Editing an antibody against a Haladaptatus DUF3006 protein

The surface covered by the starting antibody ran along a helix near the target's C-terminus and extended onto a neighboring strand and loop. The target was a DUF3006 domain-containing protein from Haladaptatus, and the binder an Fv, a pair of heavy-chain and light-chain variable domains.

Target: MTDENTSSPQTFTAVLDRFEEKQAVLLLESDGEIVDELVIQRNDIPESGRHQDAIFTVTIDGSTMVEIEYEPTETEERVDAAQEQFDRLARRPPDDTE

Starting design: VH: QVQLQESGPGLVKPSETLSLTCTVSGFLDADNLYHWVRQAPGKGLEWLGVISIQGQTIYNTPFTSRLTISVDTSKNQFSLKLSSVTAADTAVYYCARSIDHTIDHWGQGTLVTVSS VL: EIVLTQSPDFQSVTPKEKVTITCRASQSVGDFLHWYQQKPDQSPKLLIKHASTLASGIPSRFSGSGSGTDFTLTINSLEAEDAATYYCQQFNAGPITFGQGTKLEIK

The two are predicted to dock like this:
């Protein structure tokens, strides 16, 4: 029988928000908005992504995470976006008068 | 929907330190900067400064000697301390966030009165 | 710092009329100019971002135009609920600055 469309694993973008002792809290995104929270063991986070705001692709089957992959390019892009805001405000305007 | 909420004492004595905390109901996002803005009664909006989640700050020039903004990402909070306050520091204090060079969300504001 | 000067400071307006508020920057801010609405005892609310982009949830009677130094906020058919103070704000360079505000009241 081929009715497994509703049972297929789902993939989310996830943001590492924080560590709480032995656990890590990921925020799951859909369409650019936070839609859920996932708590996993700290050691399940790939070592290269064990820092705040690291971006991952996670695969969830039912209620269980079955795969996690660190996304270094997306992580850098998001950090760069905030840095662009900050750098703009750090600019010294030429003069207050013309 | 992200929400920001200011908390702290509403009455501060002259010469003391005004201390406020902003709690973000979601989380501190890597894309965002976090700001403090104030508004004296019946007056306009005055930007105080900004902090990144990495702790980098820029303060408005009149406040550089008195203002400290800090962040605690584990608590989803950022804070303001303004030392040596006078009656001129009486205002509604807002926390806010910016994304894409735009302040798009504001807290509800908290009135701080500086009075003996 | 970049000074933003709004005009007028105050206007008493009739519902359904068109209202125009201007903001002039002391130096170019590109399109890093935003408009906020503030009702009494409320926090500011974003109306227009980047000079002309309507923020989410804002009625289409609001529009913005301009670039560089001269900017305009327009309310095409004023509603009673639009009575508020309006601020322009620049994000082009630190310090962030606001215009002095324009208060609209209903006749």
């Amino acid at each position: 029988m081929t009715d497994e469309n509703t049972s297929s694993p789902q993939t989310f973008t996830a943001v590492l928000d924080r560590f709480e002792e032995k656990q890590a809290v990921l925020l799951l995104e859909s369409d650019g908005e936070i839609v859920d929270e996932l708590v996993i063991q700290r050691n399940d986070i790939p070592e290269s992504g064990r820092h705040q705001d690291a971006i991952f692709t996670v695969t969830i089957d039912g209620s269980t995470m079955v795969e996690i992959e660190y996304e270094p390019t997306e992580t850098e892009e998001r950090v760069d976006a905030a840095q662009e805001q900050f750098d703009r405000l750090a600019r010294r305007p030429p003069d207050d008068t013309e | 929907q992200v929400q920001l909420q200011e908390s702290g004492p509403g009455l501060v004595k002259p010469s003391e330190t005004l201390s406020l905390t902003c709690t973000v109901s979601g989380f501190l996002d890597a894309d965002n900067l976090y700001h403090w803005v104030r508004q004296a009664p019946g007056k306009g909006l005055e930007w105080l400064g900004v902090i990144s989640i990495q702790g980098q700050t820029i303060y408005n020039t009149p406040f550089t000697s008195r203002l400290t903004i800090s962040v605690d990402t584990s608590k989803n909070q950022f804070s303001l301390k303004l030392s040596s306050v006078t009656a001129a520091d009486t205002a509604v204090y807002y926390c806010a966030r910016s994304i894409d060079h735009t302040i798009d969300h504001w807290g509800q504001g908290t009135l701080v009165t500086v009075s003996s | 710092e970049i000074v933003l000067t709004q005009s007028p400071d105050f206007q008493s307006v009739t519902p359904k009329e068109k209202v125009t508020i201007t903001c002039r920057a002391s130096q170019s801010v590109g399109d890093f100019l935003h408009w906020y609405q503030q009702k009494p005892d409320q926090s500011p609310k974003l109306l227009i971002k980047h000079a002309s982009t309507l923020a989410s949830g804002i009625p289409s009677r609001f529009s913005g135009s301009g670039s560089g130094t001269d900017f305009t906020l327009t309310i095409n058919s004023l509603e009673a609920e639009d009575a508020a103070t309006y601020y322009c704000q620049q994000f082009n360079a630190g310090p962030i600055t606001f215009g002095q505000g324009t208060k609209l009241e209903i006749k």

Numbering is sequential along each chain, and binder residues are marked heavy-chain or light-chain. All structures and outcomes here were predicted, not measured. Each variant was made from, and compared with, the best design so far.

The first edit, heavy-chain Ile53Leu, changed a residue that grazed target Asp53. The predicted effect was neutral. Leucine made the same marginal contact, and the starting design was kept.

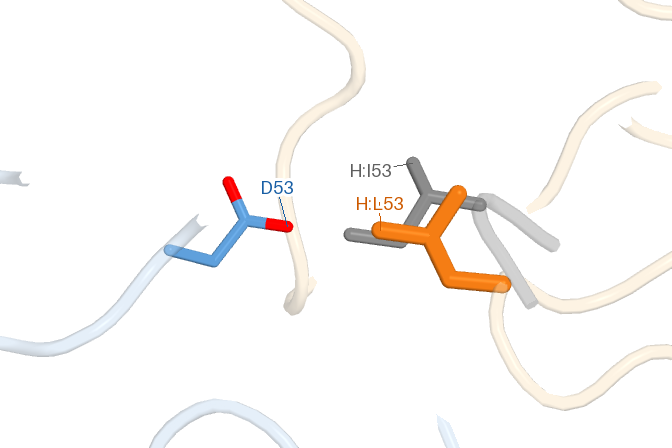
Heavy-chain Ile53Leu beside target Asp53, with the old side chain gray, the new one orange and target residues blue. Each close-up shows one of several predicted models, with close polar atoms joined by dashes; the text goes by what most predictions agree on, which may be fewer bonds.

Heavy-chain Ser98Glu/light-chain Phe91Trp replaced a serine hydrogen-bonded to target Gln85 and a ring resting on target Leu89. The predicted effect was strongly negative. No reliable binding arrangement emerged, perhaps because one or both larger side chains crowded the helix.

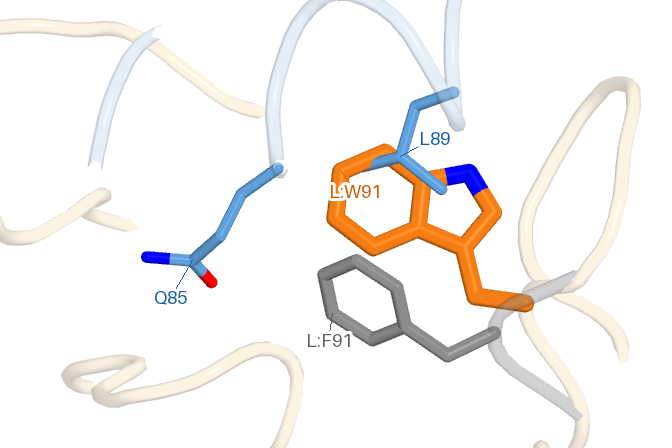
Light-chain Phe91Trp, laid onto the earlier pose, with target Gln85 and Leu89.

In heavy-chain Phe27Met/light-chain Ala93Met, the phenylalanine had lain against target Asp17 and Arg18, and the alanine against target Pro93. The pair had a negative predicted effect. Heavy-chain Met27 moved to target Leu27 and Ile34, light-chain Met93 touched target Arg91, Arg92 and Pro93, and light-chain Asn92 lost its backbone hydrogen bond to target Arg88. The new contacts apparently did not repay the losses.

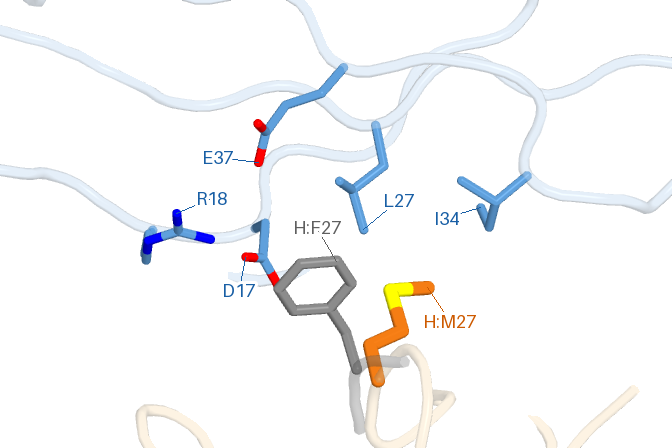
Heavy-chain Phe27Met with target Asp17, Arg18, Leu27 and Ile34.

Light-chain Gln27Ile altered a residue that skimmed the target's tail from Pro93 to Asp96. Its predicted effect was neutral. Isoleucine settled against target Pro93, probably too peripheral a contact to matter.

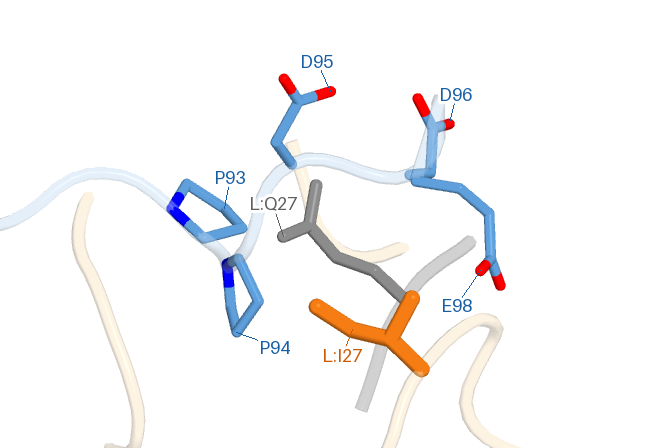
Light-chain Gln27Ile with target Pro93 through Asp96.

Heavy-chain Asp29Phe/His35Arg changed residues lightly touching target Asp53 and Leu89, respectively. The predicted effect was large and negative, and the complex could not be modelled with confidence. A charge near the hydrophobic target Leu89 may have been costly, though neither edit was tested alone.

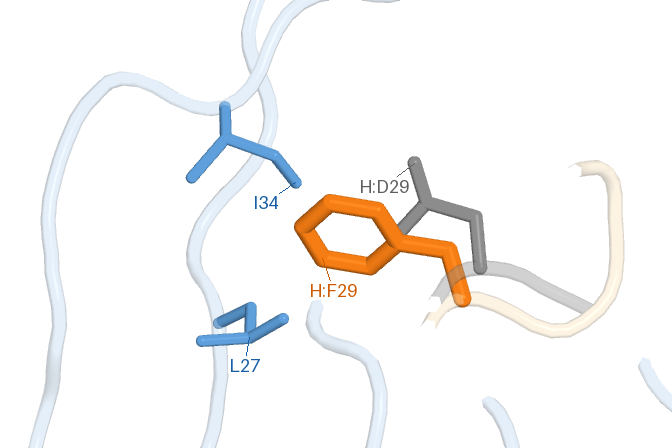
Heavy-chain Asp29Phe with target Leu27 and Ile34.

Light-chain Ala93Glu/Ile96Leu replaced the partners of target Pro93 and Leu89. Together they had a negative predicted effect. The antibody's placement became uncertain, leaving no contacts to explain why.

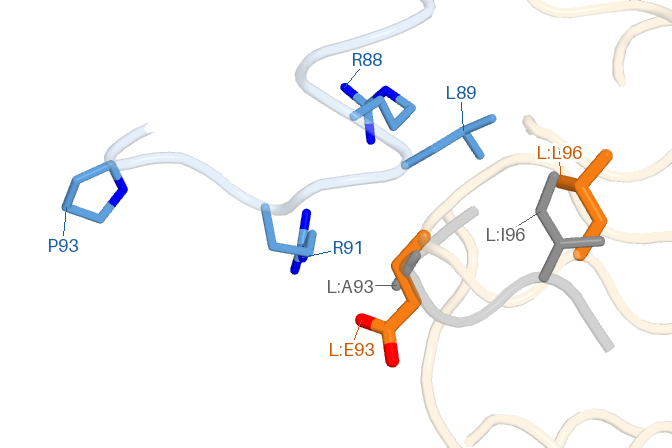
Light-chain Ala93Glu/Ile96Leu with target Arg88, Leu89, Arg91 and Pro93.

Heavy-chain Asn32Asp put a charge on a residue that brushed target Ala82 and Gln85. The predicted effect was negative, with no dependable pose. Since the two side chains are similar in shape, the charge or the loss of a hydrogen-bond donor was the likely cause.

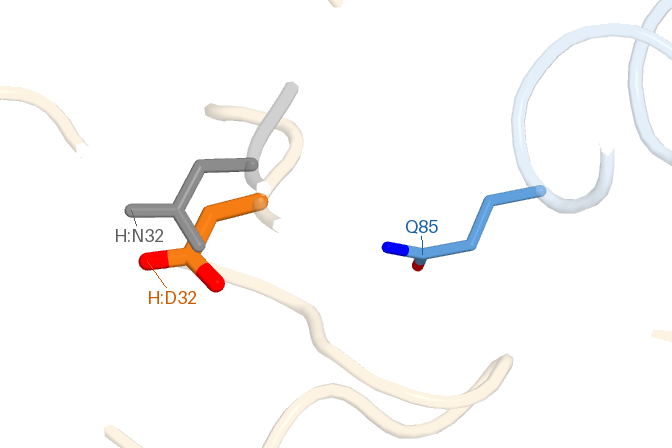
Heavy-chain Asn32Asp with target Gln85.

Light-chain Phe32Tyr/Asn92Pro changed a ring lying against target Arg88 and an asparagine hydrogen-bonded to it. A strongly negative predicted effect followed, and the binding geometry was unresolved. Proline restricts the backbone and lacks a hydrogen-bond donor, which makes it a plausible but unproven cause.

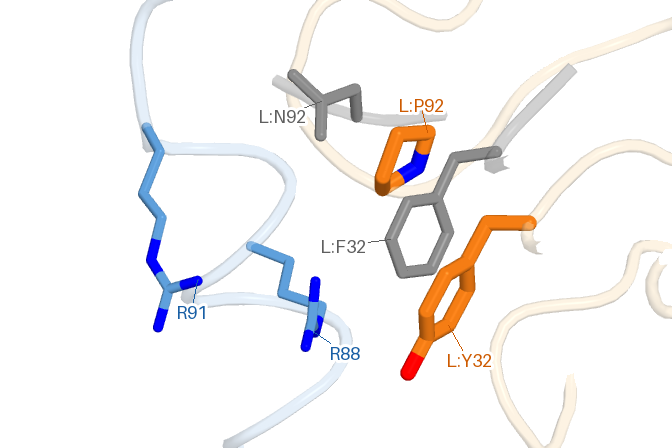
Light-chain Phe32Tyr/Asn92Pro with target Arg88 and Arg91.

Heavy-chain Ala30Ile/light-chain Asn92Asp replaced an alanine touching target Asp53 and the same asparagine bonded to target Arg88. The predicted effect was neutral. Isoleucine additionally reached target Arg78, and aspartate formed salt bridges with target Arg88 and Arg91. Exposed salt bridges often gain little over contact with water, which may have applied here.

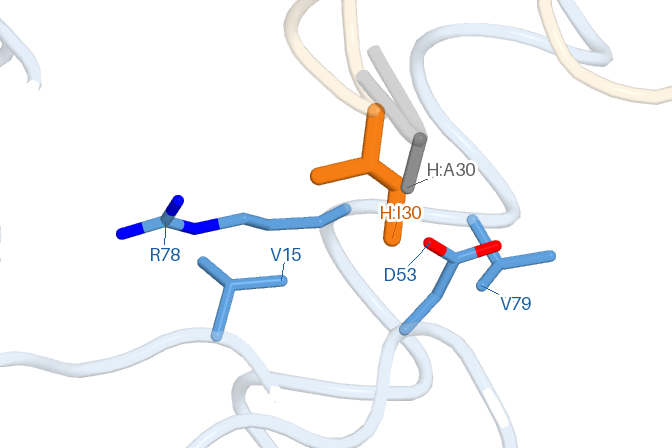
Heavy-chain Ala30Ile with target Asp53 and Arg78.

Heavy-chain Ile58Tyr enlarged a residue seated on target Phe86, Leu89 and Ala90. The prediction was essentially unchanged. Tyrosine covered the same patch and heavy-chain Val50 gained contact with target Phe86, suggesting that either bulky side chain could serve.

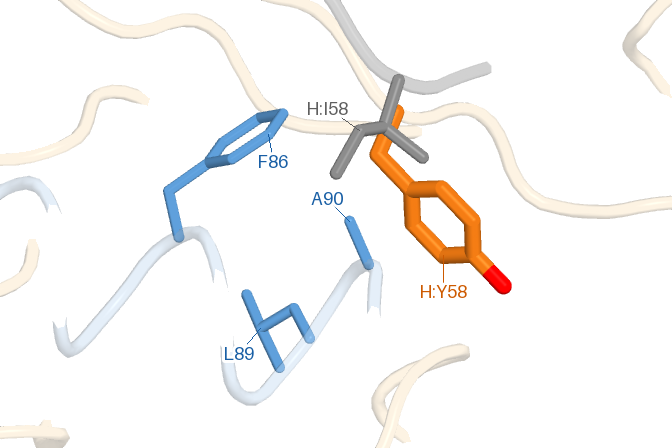
Heavy-chain Ile58Tyr with target Phe86, Leu89 and Ala90.

Heavy-chain Asp29Arg reversed the charge of a residue in slight contact with target Asp53. The predicted effect was positive, and the edit was carried forward. Arginine lay against target Val15, although it approached the like-charged target Arg78, and heavy-chain Ser98 lost its backbone bond to target Gln85. The new packing and the removal of an acid near target Asp53 probably outweighed these costs.

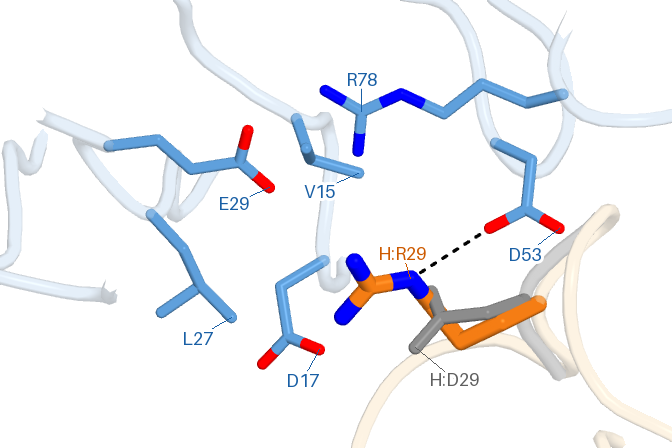
Heavy-chain Asp29Arg with target Val15, Asp53 and Arg78, the old binder laid onto the new pose.

Heavy-chain Gly26Arg/Val50Trp enlarged a glycine bordering target Asp17 and Arg18 and a valine bordering target Phe86 and Leu89. The predicted effect was strongly negative. No trustworthy pose resulted; tryptophan may have lacked room, or the loop may have needed glycine's flexibility.

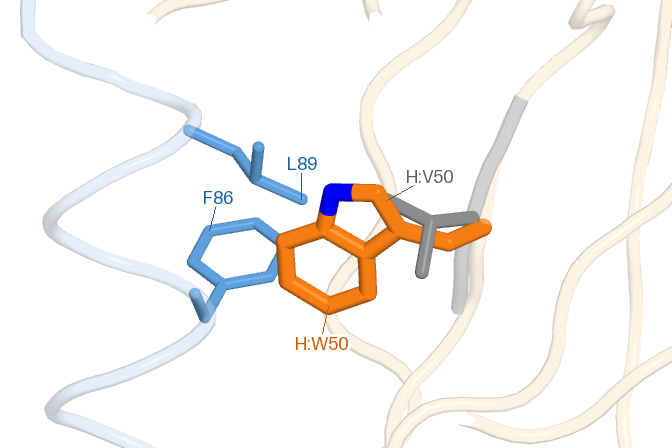
Heavy-chain Val50Trp, laid onto the earlier pose, with target Phe86 and Leu89.

In heavy-chain His101Phe/light-chain Asn92Gln, the histidine had touched target Gln85 and Arg88, with a backbone bond to the former, and the asparagine had hydrogen-bonded to target Arg88 and Arg91. The predicted effect was positive, and both edits were kept. Phenylalanine nestled against target Gln85, Phe86 and Leu89, while glutamine bonded to target Arg88 through its backbone. The antibody shifted, gaining hydrogen bonds from heavy-chain Arg29 to target Asp53 and from light-chain Ser56 to target Glu33, but losing that from heavy-chain Ser98 to target Gln85. A nonpolar ring plausibly suited the helix's hydrophobic face, though the credit could not be divided between the edits.

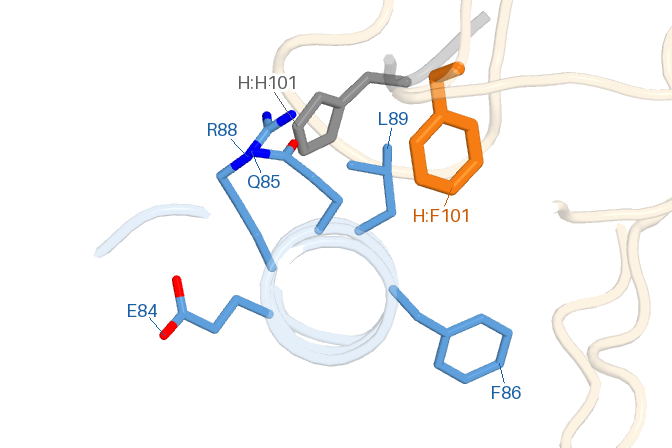
Heavy-chain His101Phe with target Gln85, Phe86, Arg88 and Leu89.

Heavy-chain Arg29Gln/Ala30Ile came next. The arginine had touched target Val15 and bonded to the target backbone at Leu16, Gln52 and Asp53; the alanine had touched target Val79 and made a backbone bond to target Asp53. The predicted effect was strongly negative. In an altered pose, glutamine met target Ile34 and isoleucine met target Asp53 and Arg78. Losing the hydrogen-bond network was the likely reason.

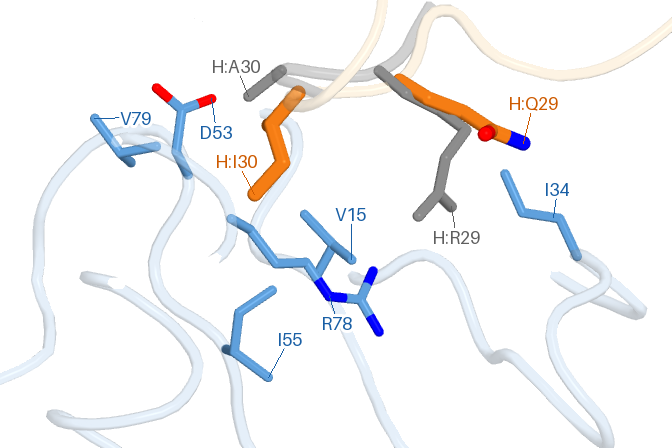
Heavy-chain Arg29Gln/Ala30Ile with target Val15, Ile34, Asp53 and Arg78, the old binder laid onto the new pose.

Heavy-chain Thr57Val removed a hydroxyl from a residue at the fringe of target Phe86. The predicted effect was neutral. Valine remained equally peripheral, and the loss of contact between heavy-chain Asp100 and target Gln85 seemed to cost little.

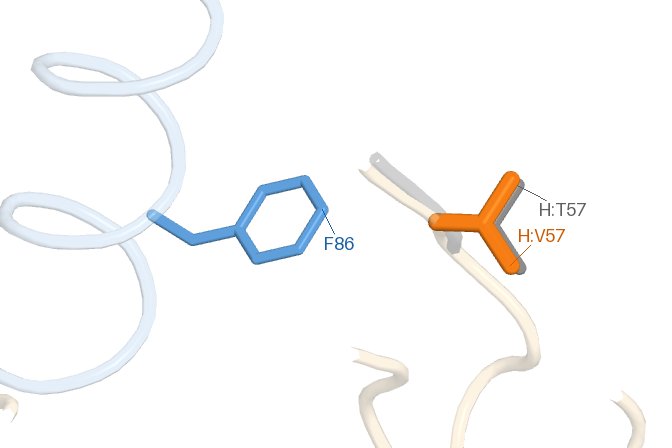
Heavy-chain Thr57Val with target Phe86.

Heavy-chain Ala30Ile/light-chain Gln92Asp changed residues whose backbones bonded to target Asp53 and Arg88, respectively. The predicted effect was large and negative. Aspartate added a salt bridge to target Arg88, but the antibody moved, isoleucine lacked alanine's hydrogen bond, and heavy-chain Phe27 and Arg29 lost contacts with the target strand. The same two residues had been tolerated earlier, so their cost apparently depended on the newer pose.

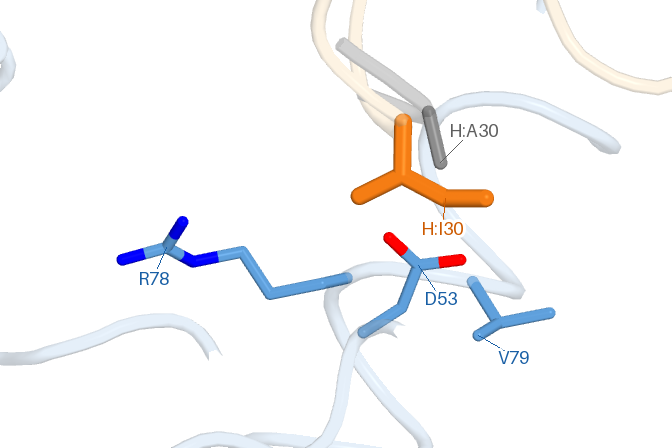
Heavy-chain Ala30Ile with target Asp53, Arg78 and Val79, the old binder laid onto the new pose.

Heavy-chain Phe27Met, now alone, replaced a ring that spanned target Leu16 through Phe19 and Gln52. Its predicted effect was strongly negative. Methionine kept the backbone bond to target Asp17 but missed target Leu16 and Gln52, and light-chain Ser56 lost its bond to target Glu33. A flexible chain probably could not replace the broad ring.

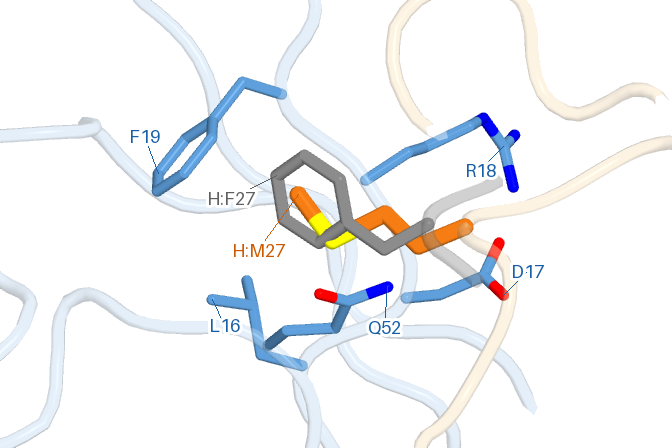
Heavy-chain Phe27Met with target Leu16 through Phe19 and Gln52.

Heavy-chain Ala30Ile/Ile53Leu changed the alanine against target Asp53 and Val79 and an isoleucine just reaching target Gln52 and Asp53. The predicted effect was strongly negative. Heavy-chain Ile30 kept both neighbors but lost the backbone bond, and the leucine made no stable contact. As the pose changed, heavy-chain Phe27 lost its bond to target Asp17 and its packing with target Leu16 and Phe19. Bulk at heavy-chain position 30 may have displaced the loop, although that edit was never isolated.

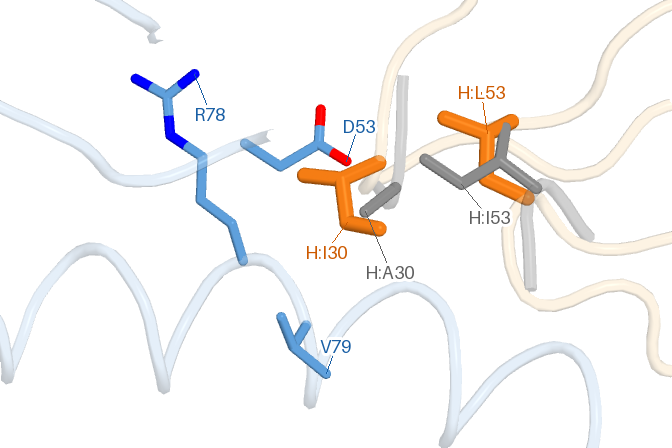
Heavy-chain Ala30Ile/Ile53Leu with target Asp53, Arg78 and Val79, the old binder laid onto the new pose.

The best design overall carried heavy-chain Asp29Arg/His101Phe and light-chain Asn92Gln. Relative to the start, the predicted effect was strongly positive, and the interface was modelled with moderate confidence.

Final design: VH: QVQLQESGPGLVKPSETLSLTCTVSGFLRADNLYHWVRQAPGKGLEWLGVISIQGQTIYNTPFTSRLTISVDTSKNQFSLKLSSVTAADTAVYYCARSIDFTIDHWGQGTLVTVSS VL: EIVLTQSPDFQSVTPKEKVTITCRASQSVGDFLHWYQQKPDQSPKLLIKHASTLASGIPSRFSGSGSGTDFTLTINSLEAEDAATYYCQQFQAGPITFGQGTKLEIK

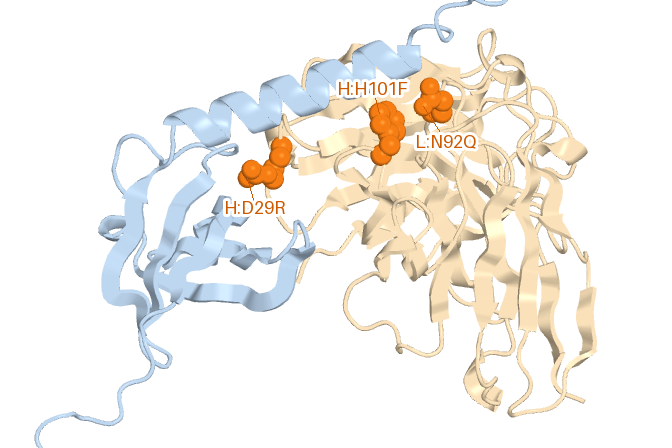
The final complex, with the target pale blue, the binder pale orange and the changed side chains as orange spheres.

The predictions favored a binder that held two parts of this target. On the strand and loop, they favored an aromatic ring at heavy-chain 27, an arginine at heavy-chain 29 bonding to the target backbone, and probably a small residue at heavy-chain 30. On the helix, they favored covering target Phe86 and Leu89 with isoleucine or tyrosine at heavy-chain 58 and phenylalanine at heavy-chain 101, the latter paired with glutamine at light-chain 92 beside target Arg88. They disfavored methionine at heavy-chain 27, aspartate at heavy-chain 32, and paired edits that brought tryptophan or charge close to target Gln85 and Leu89, or proline to light-chain 92. Extra salt bridges and contacts with the target's tail brought no predicted gain in the variants that made them.